The target is a purple acid phosphatase N-terminal domain-containing protein from Paenibacillus, possibly a single domain of it. Its binding site spans several strands and neighboring loops, where aromatic and aliphatic side chains lie among charged and polar groups.

Target sequence: MAKDDYGNYVKSEVYKFTTLSLSEPLIITGVQAYSTGTTFTKFEWSTNHNATSALYFGVDPLNLDQTAITVEDGGTLHLAYADQLTPGTTYYYQVVAKDDYGNYVKSEVYKFTTLTENK

The starting design, a helical minibinder of 92 residues: DSNKSLKNMSFGELFIWLLKFFKRKSKGSSMKENMRLMNRAYNRFIRENGFKENEIPSDENAEKMFAAIRDSVKDEEAKRIVEEAYEEYKSQ

Here is the predicted structure of the unmutated complex.
């Protein structure tokens, strides 16, 4: 199967050279909400290499039951939006990301507050 | 419908509604690239005109926004979807 078995005296076919290529840590950075309005917000975050990701949010930081609409994903820059939010309300959110190497990570939980309505 | 009237949506709300509309209707492998192009066109439109995303567009400015977004996408299917969304907006 794998060529590594041919020349190595190690017991396992799972090898360091493959693991080194596939085990680079996946890191989420720069998570923020921006351009937050009364009923919507934008989100951005970065990953250190290509990843697919999702952003979950909600009013309960222990139950992020809503999913943002992904606009940019699959590379290292990620954008998502949420709408139909309640004005003057604090929401919590968290990013999850995975890569093609099986790494799966979650960000910290962050928060933003929608603007109050005029009047 | 409680959240329904598109004419009462701000620029930001309307654009996110358009993204949802587009995602629902788009079938091609180009969906992600088209949504990226739409987002760039929307942000440029807001920036160049000095609009606030939380303000409600006039009919004229909504028309211009939809046109800018339609013109940004790569293919005829995507253009037709944006045009369909604009017709829905007008019908409100």
């Amino acid at each position: 199967m794998a060529k590594d078995d041919y020349g190595n005296y190690v017991k396992s076919e799972v090898y360091k050279f493959t693991t080194l290529s596939l085990s680079e840590p996946l890191i989420i950075t720069g998570v923020q909400a921006y351009s937050t309005g009364t009923t919507f917000t934008k989100f951005e975050w970065s990953t250190n290499h290509n990843a697919t990701s999702a952003l979950y949010f909600g009013v309960d930081p222990l139950n992020l039951d809503q999913t943002a609409i992904t606009v940019e994903d699959g590379g290292t820059l990620h954008l998502a939006y949420a709408d139909q939010l309640t004005p003057g309300t604090t929401y919590y959110y968290q990013v999850v990301a995975k890569d093609d190497y099986g790494n799966y990570v979650k960000s910290e939980v962050y928060k933003f507050t929608t603007l109050t309505e005029n009047k | 419908d409680s959240n329904k009237s598109l004419k009462n949506m701000s620029f930001g709300e309307l654009f996110i509604w358009l993204l949802k509309f587009f995602k629902r209707k788009s079938k091609g492998s180009s969906m992600k690239e088209n949504m990226r192009l739409m987002n760039r066109a929307y942000n440029r439109f807001i920036r160049e005109n000095g609009f606030k995303e939380n303000e409600i567009p006039s009919d004229e400015n909504a028309e211009k926004m939809f046109a800018a977004i339609r013109d940004s996408v790569k293919d005829e299917e995507a253009k037709r979807i944006v045009e369909e969304a604009y017709e829905e907006y007008k019908s409100q």

The structures and outcomes here are computed predictions, unverified by experiment. In each round, swaps were made in the best binder so far, called the parent, and the variant was compared with it.

## Round 1: E13 and E53

The first swaps were E13→N/E53→A. The binder's E13, in helix 1, had hydrogen-bonded to target T39, while its loop residue E53 lay against target F40 and formed a salt bridge with K42.

The binder with these swaps was predicted to underperform the parent badly, and the model could not place it reliably. Shortening both side chains and removing their charges probably cost polar anchors, though the blame could not be divided.

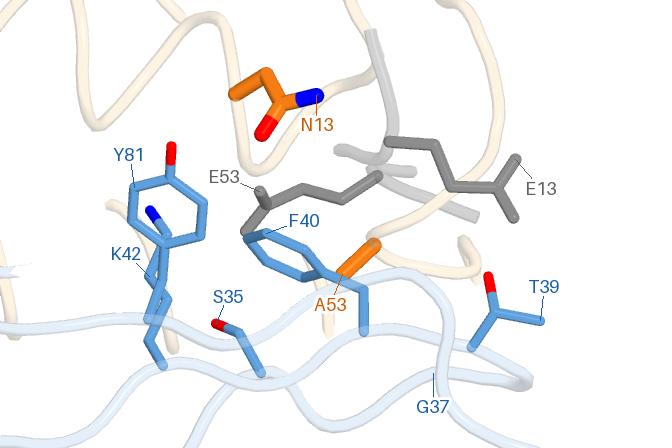
E13→N/E53→A near target T39, F40 and K42, with old side chains gray, new ones orange and target residues blue. In every panel, a dashed line is a polar contact in that particular model; the text counts only contacts that most of the models share.

## Round 2: K20 and R36

Next came K20→E/R36→P. In helix 1, K20 had touched target I69 and paired with D83; in helix 2, R36 had formed a salt bridge with target E72.

Carrying both, the binder was severely impaired in predicted binding, with no trustworthy pose. Glutamate would face the like charge of D83, and proline could both disrupt the helix and forfeit its salt bridge. Either might have been enough.

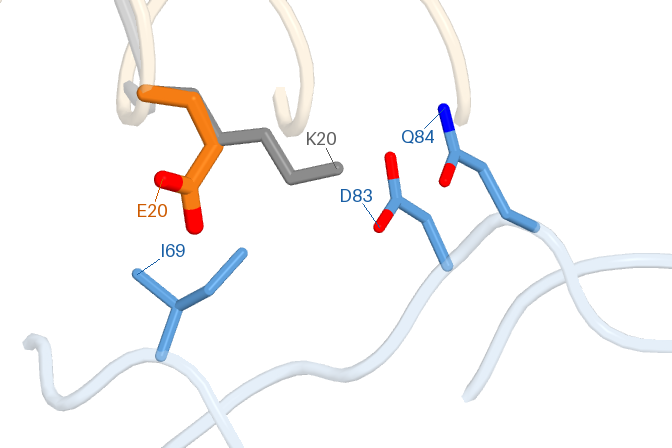
K20→E near target I69 and D83, with the variant overlaid on the parent's pose.

## Round 3: I16

I16→A trimmed a helix 1 side chain that nestled against target F40, Y81 and D83.

Our model estimated that this greatly diminished binding, and it found no convincing arrangement for the complex. Isoleucine probably fitted closely against the aromatic rings, where alanine's methyl group would leave a gap.

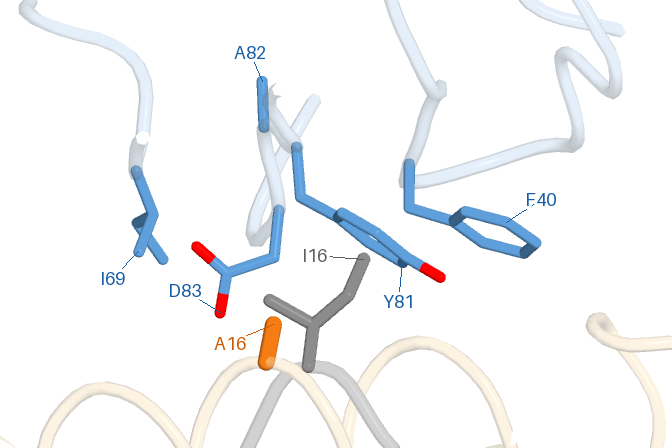
I16→A beside target F40, Y81 and D83.

## Round 4: G12

G12→S added a side chain at a helix 1 position that only grazed target F40.

Incorporating it was expected to reduce affinity sharply, and the binder's placement became uncertain. So light a contact explained little, but glycine may have allowed a close approach that even serine obstructed.

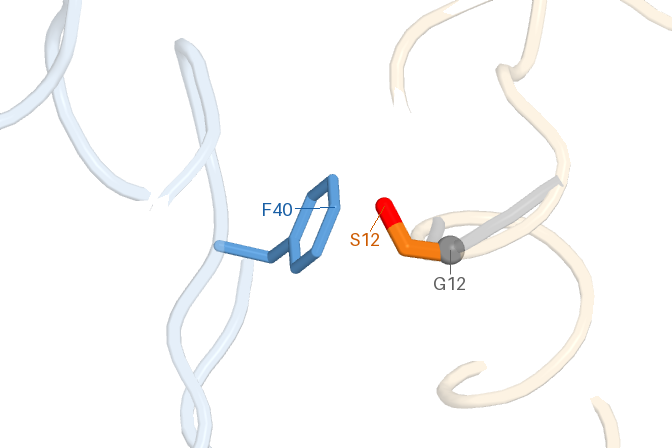
G12→S near target F40, with the variant overlaid on the parent's pose.

## Round 5: M31, R36 and N54

This round combined M31→R/R36→M/N54→D. In helix 2, M31 had no steady target contact and R36 paired with target E72. Loop residue N54 only brushed target G37, T38 and F40.

What the trio did, basically, was boost predicted binding, and this variant became the parent. R31 took over the salt bridge to E72, while M36 settled against target V71, L77 and L79. D54 packed against the residues asparagine had brushed and hydrogen-bonded to T38, including its backbone. Elsewhere, binder E13 gained contact with target F40 and binder K23 bonded to the backbone of target T70, although binder N39 stopped packing on target V71 and Y81.

Moving the charge plausibly let methionine cover a hydrophobic patch without leaving E72 unpaired, but no swap could be credited alone.

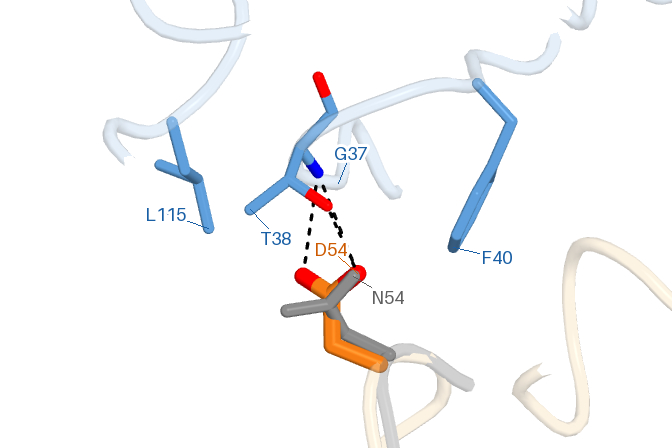
N54→D beside target G37, T38 and F40.

## Round 6: K32

K32→R changed a helix 2 lysine that lay against target E72 and D73 and hydrogen-bonded to the backbone of G74.

The binder with this swap was predicted to outbind the parent, and replaced it. R32 packed against target E72 and G74, kept the G74 bond and also reached the backbone of L77. Arginine's broad guanidinium group can donate hydrogen bonds in several directions, which probably suited this loop's backbone carbonyls.

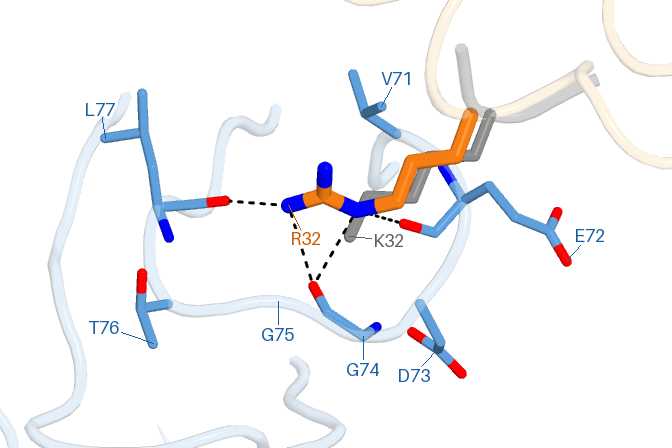
K32→R beside target E72, G74 and L77.

## Round 7: S10 and N39

The swaps were S10→L/N39→E. Loop residue S10 had skimmed target F40, while N39, in helix 2, touched target L79 and hydrogen-bonded to Y81.

Carrying the pair, the binder was improved in predicted binding and became the new parent. L10 made only glancing contact with target T38, T39 and F40. E39 hydrogen-bonded to target Y34 and lay against L79 and Y81. Glutamate's extra reach toward a tyrosine hydroxyl was a plausible cause, but it was not separated from the leucine's effect.

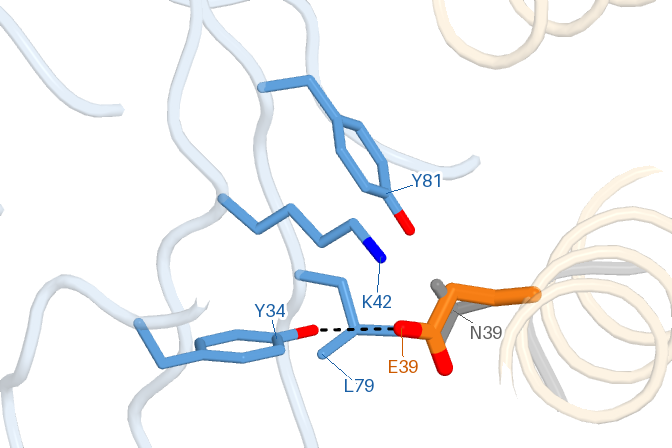
N39→E among target Y34, L79 and Y81.

## Round 8: R32

R32→K restored the lysine. In this parent, R32 rested on target V71 and E72 and hydrogen-bonded to the backbone at E72, G74 and L77.

Our model estimated that the reversal diminished binding, so arginine stayed. K32 retained only the E72 packing and the G74 bond. Binder K23 also lost a hydrogen bond to target T70, while binder E39 gained one to target Y81. Since the charge was unchanged, arginine's advantage probably lay in its shape and hydrogen bonding.

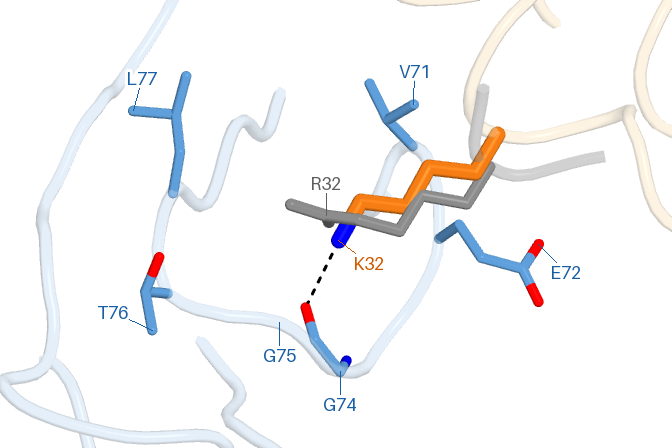
R32→K beside target V71, E72, G74 and L77.

## Round 9: E53

E53→P altered the loop glutamate that hydrogen-bonded to target S35, touched F40 and formed a salt bridge with K42.

Incorporating proline was expected to reduce affinity, and the parent was kept. P53 still touched F40 but lost the polar links, and a new bond from binder E39 to target Y81 evidently did not compensate. The carboxylate probably mattered, consistent with round 1, though proline may also have constrained the loop.

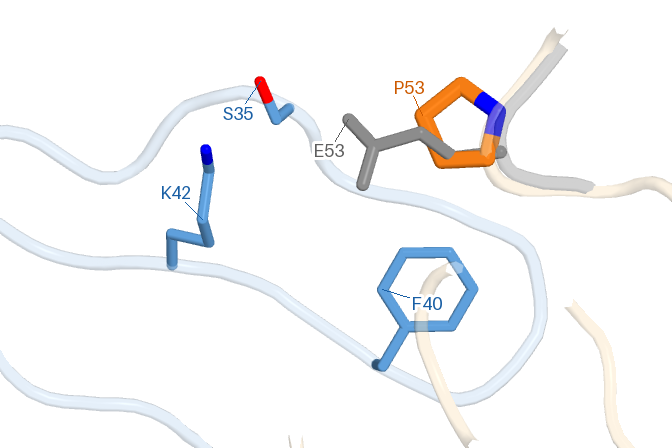
E53→P near target S35, F40 and K42.

## Round 10: R32 and E53

R32→K/E53→P changed both the arginine holding the target backbone around G74 and the glutamate linking target S35 and K42.

What the combination did, basically, was reduce predicted binding by a wide margin. Each swap shed the same contacts as it had alone, and binder R31 also lost its salt bridge to target E72. Binder F15 and E39 gained contacts with target Y81, but weakening two separate anchors apparently outweighed them.

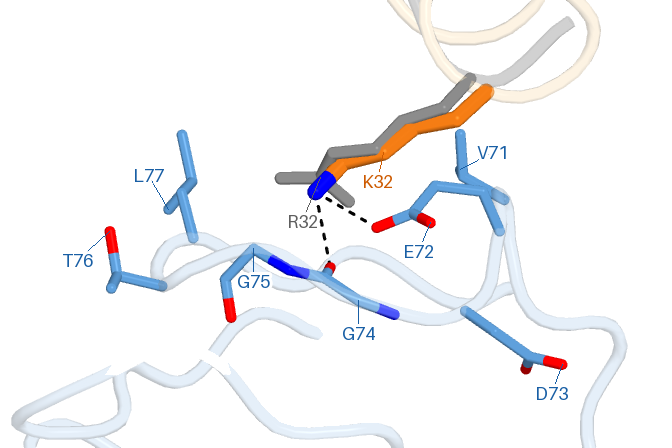
R32→K near target E72, G74 and L77.

## Round 11: R32 and E33

R32→K/E33→K paired the swap at the backbone-binding arginine with a charge reversal next door, where E33 had no lasting target contact.

The binder with both was predicted to underperform the parent. K33 stayed clear of the target. K32 reached the backbone of target G74 and L77 but lost V71 and the E72 backbone bond, while binder E39 traded packing on target L79 for a bond to Y81. The outcome resembled round 8, suggesting that position 33 mattered little.

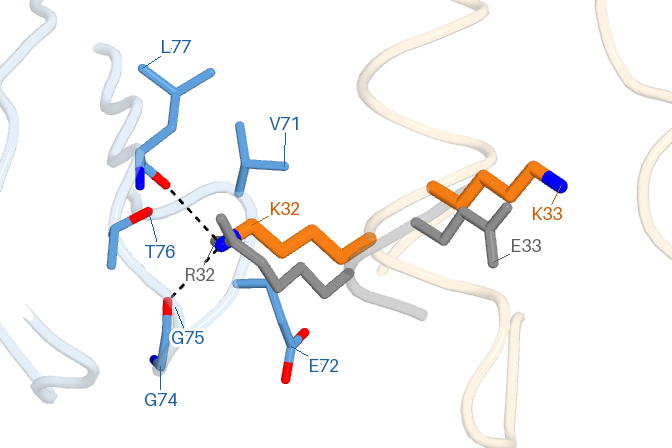
R32→K/E33→K, shown with target V71, E72, G74 and L77.

## Round 12: R32, N43 and E53

Next was R32→K/N43→T/E53→P. R32 had held the target loop around G74, while both E53 and the helix 2 residue N43 had engaged target K42.

Carrying all three, the binder was heavily impaired in predicted binding. K32 exchanged the backbone bonds for a salt bridge to target D73, T43 scarcely reached K42, and P53 kept only F40. Binder R31 and E39 lost target E72 and L79 respectively, though binder F15 gained target Y81. Stripping K42 of its polar partners probably hurt, but round 10 had already shown a large drop without the threonine.

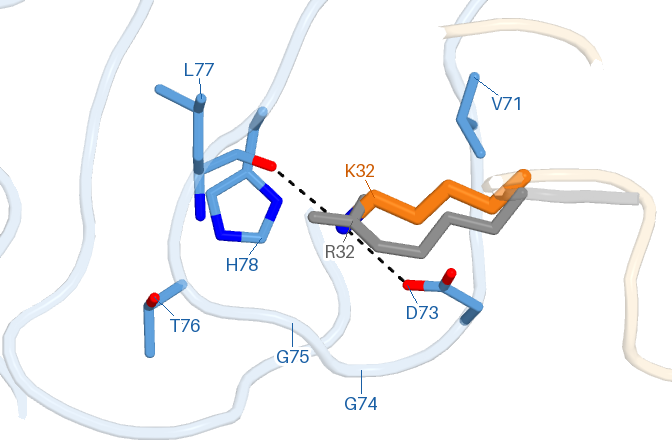
R32→K near target V71, D73 and G74.

## Round 13: R32 and N43

R32→K/N43→T changed the arginine at the target's G74 loop and the asparagine bonded to target K42, leaving E53 in place.

Our model estimated that this greatly diminished binding. K32 and T43 made only faint contact with target E72 and K42 respectively. Binder K23 lost a bond to target T70, and binder R31 its salt bridge. The drop exceeded that of R32→K alone, suggesting that threonine, branched and a poorer helix former, could not present a polar group as asparagine did.

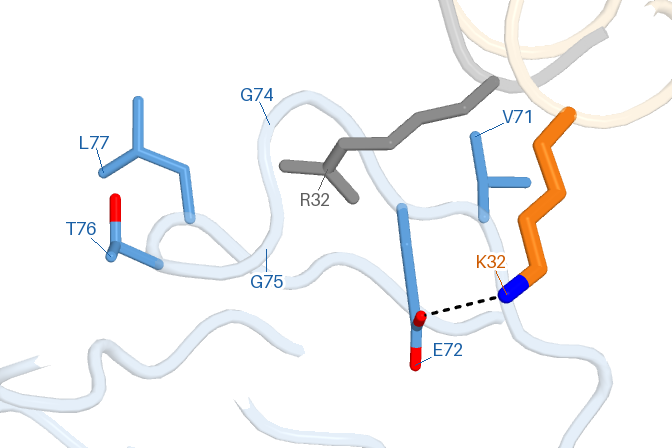
R32→K beside target V71, E72 and G74.

## Round 14: S26

S26→Y put an aromatic ring at a loop position with no regular target contact.

Incorporating it was expected to leave affinity about the same, and the parent stood. Y26 found no partner on the target either, so its extra surface presumably had nothing to contribute.

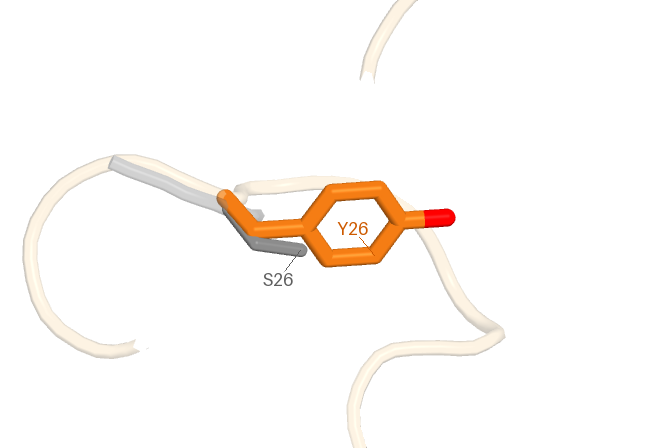
S26→Y, with no target residue close enough to draw.

## Round 15: S72

S72→A removed a hydroxyl from the binder's helix 3, at a position off the interface.

What this did, basically, was leave predicted binding about as it was, and the swap was not kept. A72 likewise stayed away from the target. Alanine generally favors helices, but no benefit to binding appeared.

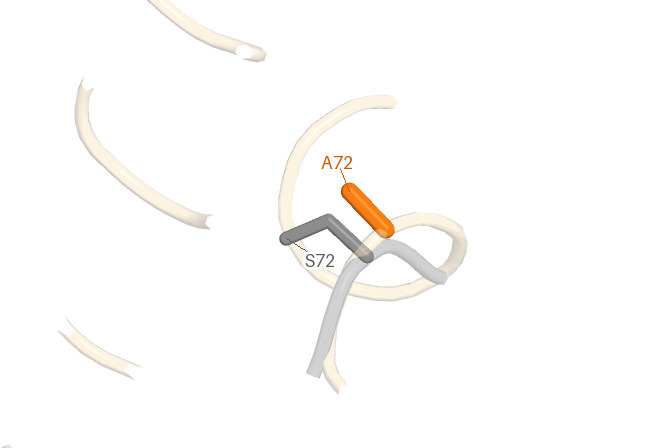
S72→A, with no target residue near enough to show.

## Round 16: F11 and R32

In F11→K/R32→K, the helix 1 phenylalanine had no steady target contact, while the arginine held the target backbone at E72, G74 and L77.

The binder with these swaps was predicted to fall far short of the parent. K11 did not engage the target, and K32 kept only the G74 and L77 bonds. Binder R31 lost its salt bridge, and binder E39 traded target L79 for a bond to Y81. The drop exceeded that of R32→K alone, perhaps because F11 had supported the binder's own fold, which target contacts could not confirm.

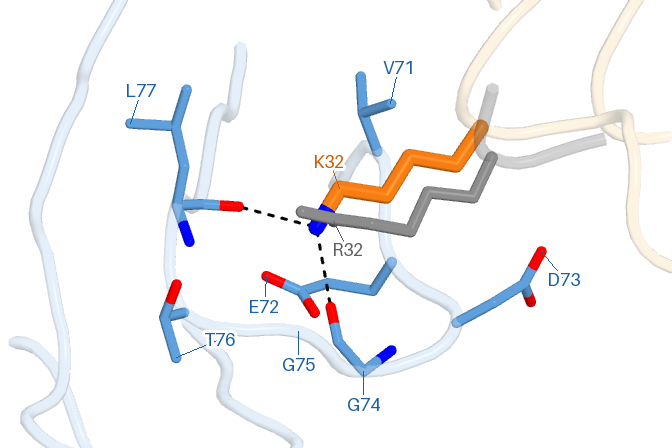
R32→K near target E72, G74 and L77.

## Round 17: E13 and K23

E13→R/K23→Y changed two helix 1 residues. E13 had bonded to target T39 and touched F40, while K23 had hydrogen-bonded to target T70, including its backbone.

Carrying the pair, the binder was greatly impaired in predicted binding and could not be docked with confidence. Arginine cannot accept hydrogen bonds as glutamate does, and tyrosine lacks lysine's flexible, charged tip. Either mismatch could have been responsible.

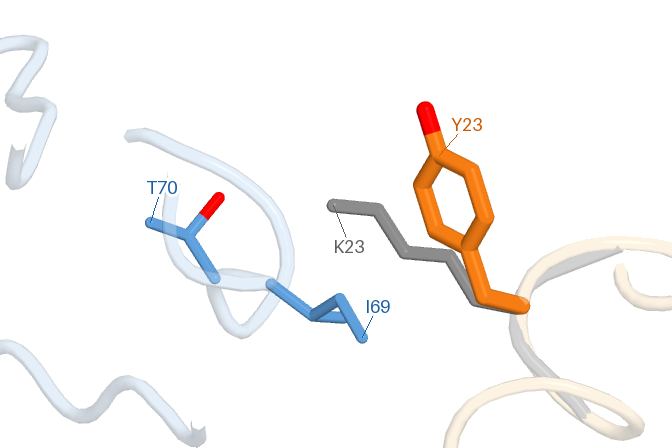
K23→Y near target I69 and T70, with the variant overlaid on the parent's pose.

## Round 18: I16

I16→Y enlarged the helix 1 side chain lodged against target F40, Y81 and D83.

Our model estimated that this diminished binding drastically, leaving no dependable pose. Tyrosine was probably too bulky. Together with alanine in round 3, it suggested a space closely matched to isoleucine.

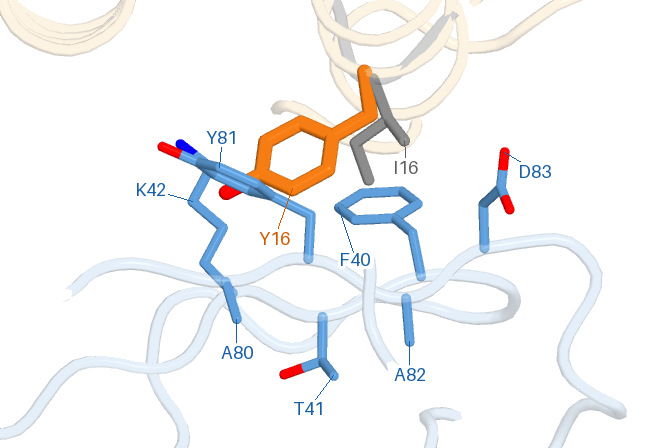
I16→Y among target F40, Y81 and D83, with the variant overlaid on the parent's pose.

## Round 19: L19 and E39

L19→H/E39→R altered two neighbors of target Y81. L19 had leaned on it from helix 1, while E39 touched it and target L79 from helix 2 and bonded to target Y34.

Incorporating both was expected to reduce affinity steeply, and no reliable complex emerged. Histidine would bring polarity to a hydrophobic contact, and arginine would add bulk and reverse the charge near Y34. Their effects could not be separated.

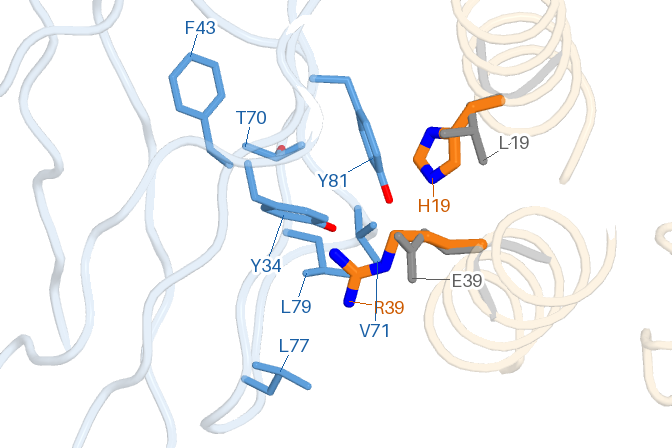
L19→H/E39→R near target Y34, L79 and Y81, with the variant overlaid on the parent's pose.

## The final design

The best binder came from round 7 and carried S10→L/M31→R/K32→R/R36→M/N39→E/N54→D. It was predicted to bind far better than the starting design, with a confidently modelled interface.

Final sequence: DSNKSLKNMLFGELFIWLLKFFKRKSKGSSRRENMMLMERAYNRFIRENGFKEDEIPSDENAEKMFAAIRDSVKDEEAKRIVEEAYEEYKSQ

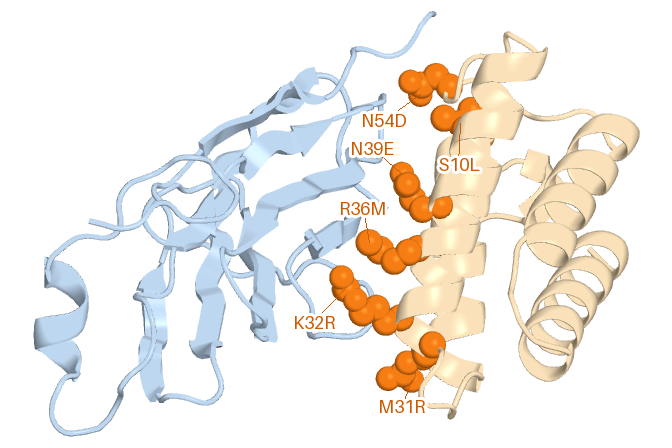
The whole final complex, with the target pale blue, the binder pale orange and side chains that differ from the start as orange spheres.

## What the predictions favor

The predictions favor closely fitted hydrophobic side chains: the binder's I16 against target F40 and Y81, its L19 on Y81, and its M35 and M36 at target V71, with M36 extending to L77 and L79. Glycine is preferred over serine at binder position 12.

Around these, the model favors specific polar partners. Single swaps support arginine at binder position 32 for the target backbone around G74, and glutamate at 53 for target S35 and K42. Evidence from combined swaps supports acidic binder residues at 13, 39 and 54, facing target T39, Y34 and T38 respectively. It also supports basic ones at 20, 23 and 31, facing target D83, T70 and E72, and asparagine at 43 for target K42.

The predictions argue against shrinking or enlarging I16, putting lysine at 32 or proline at 53, and probably against reversing interface charges or placing a charge at F11. The swaps at binder positions 26 and 72, away from the target, offered no predicted gain.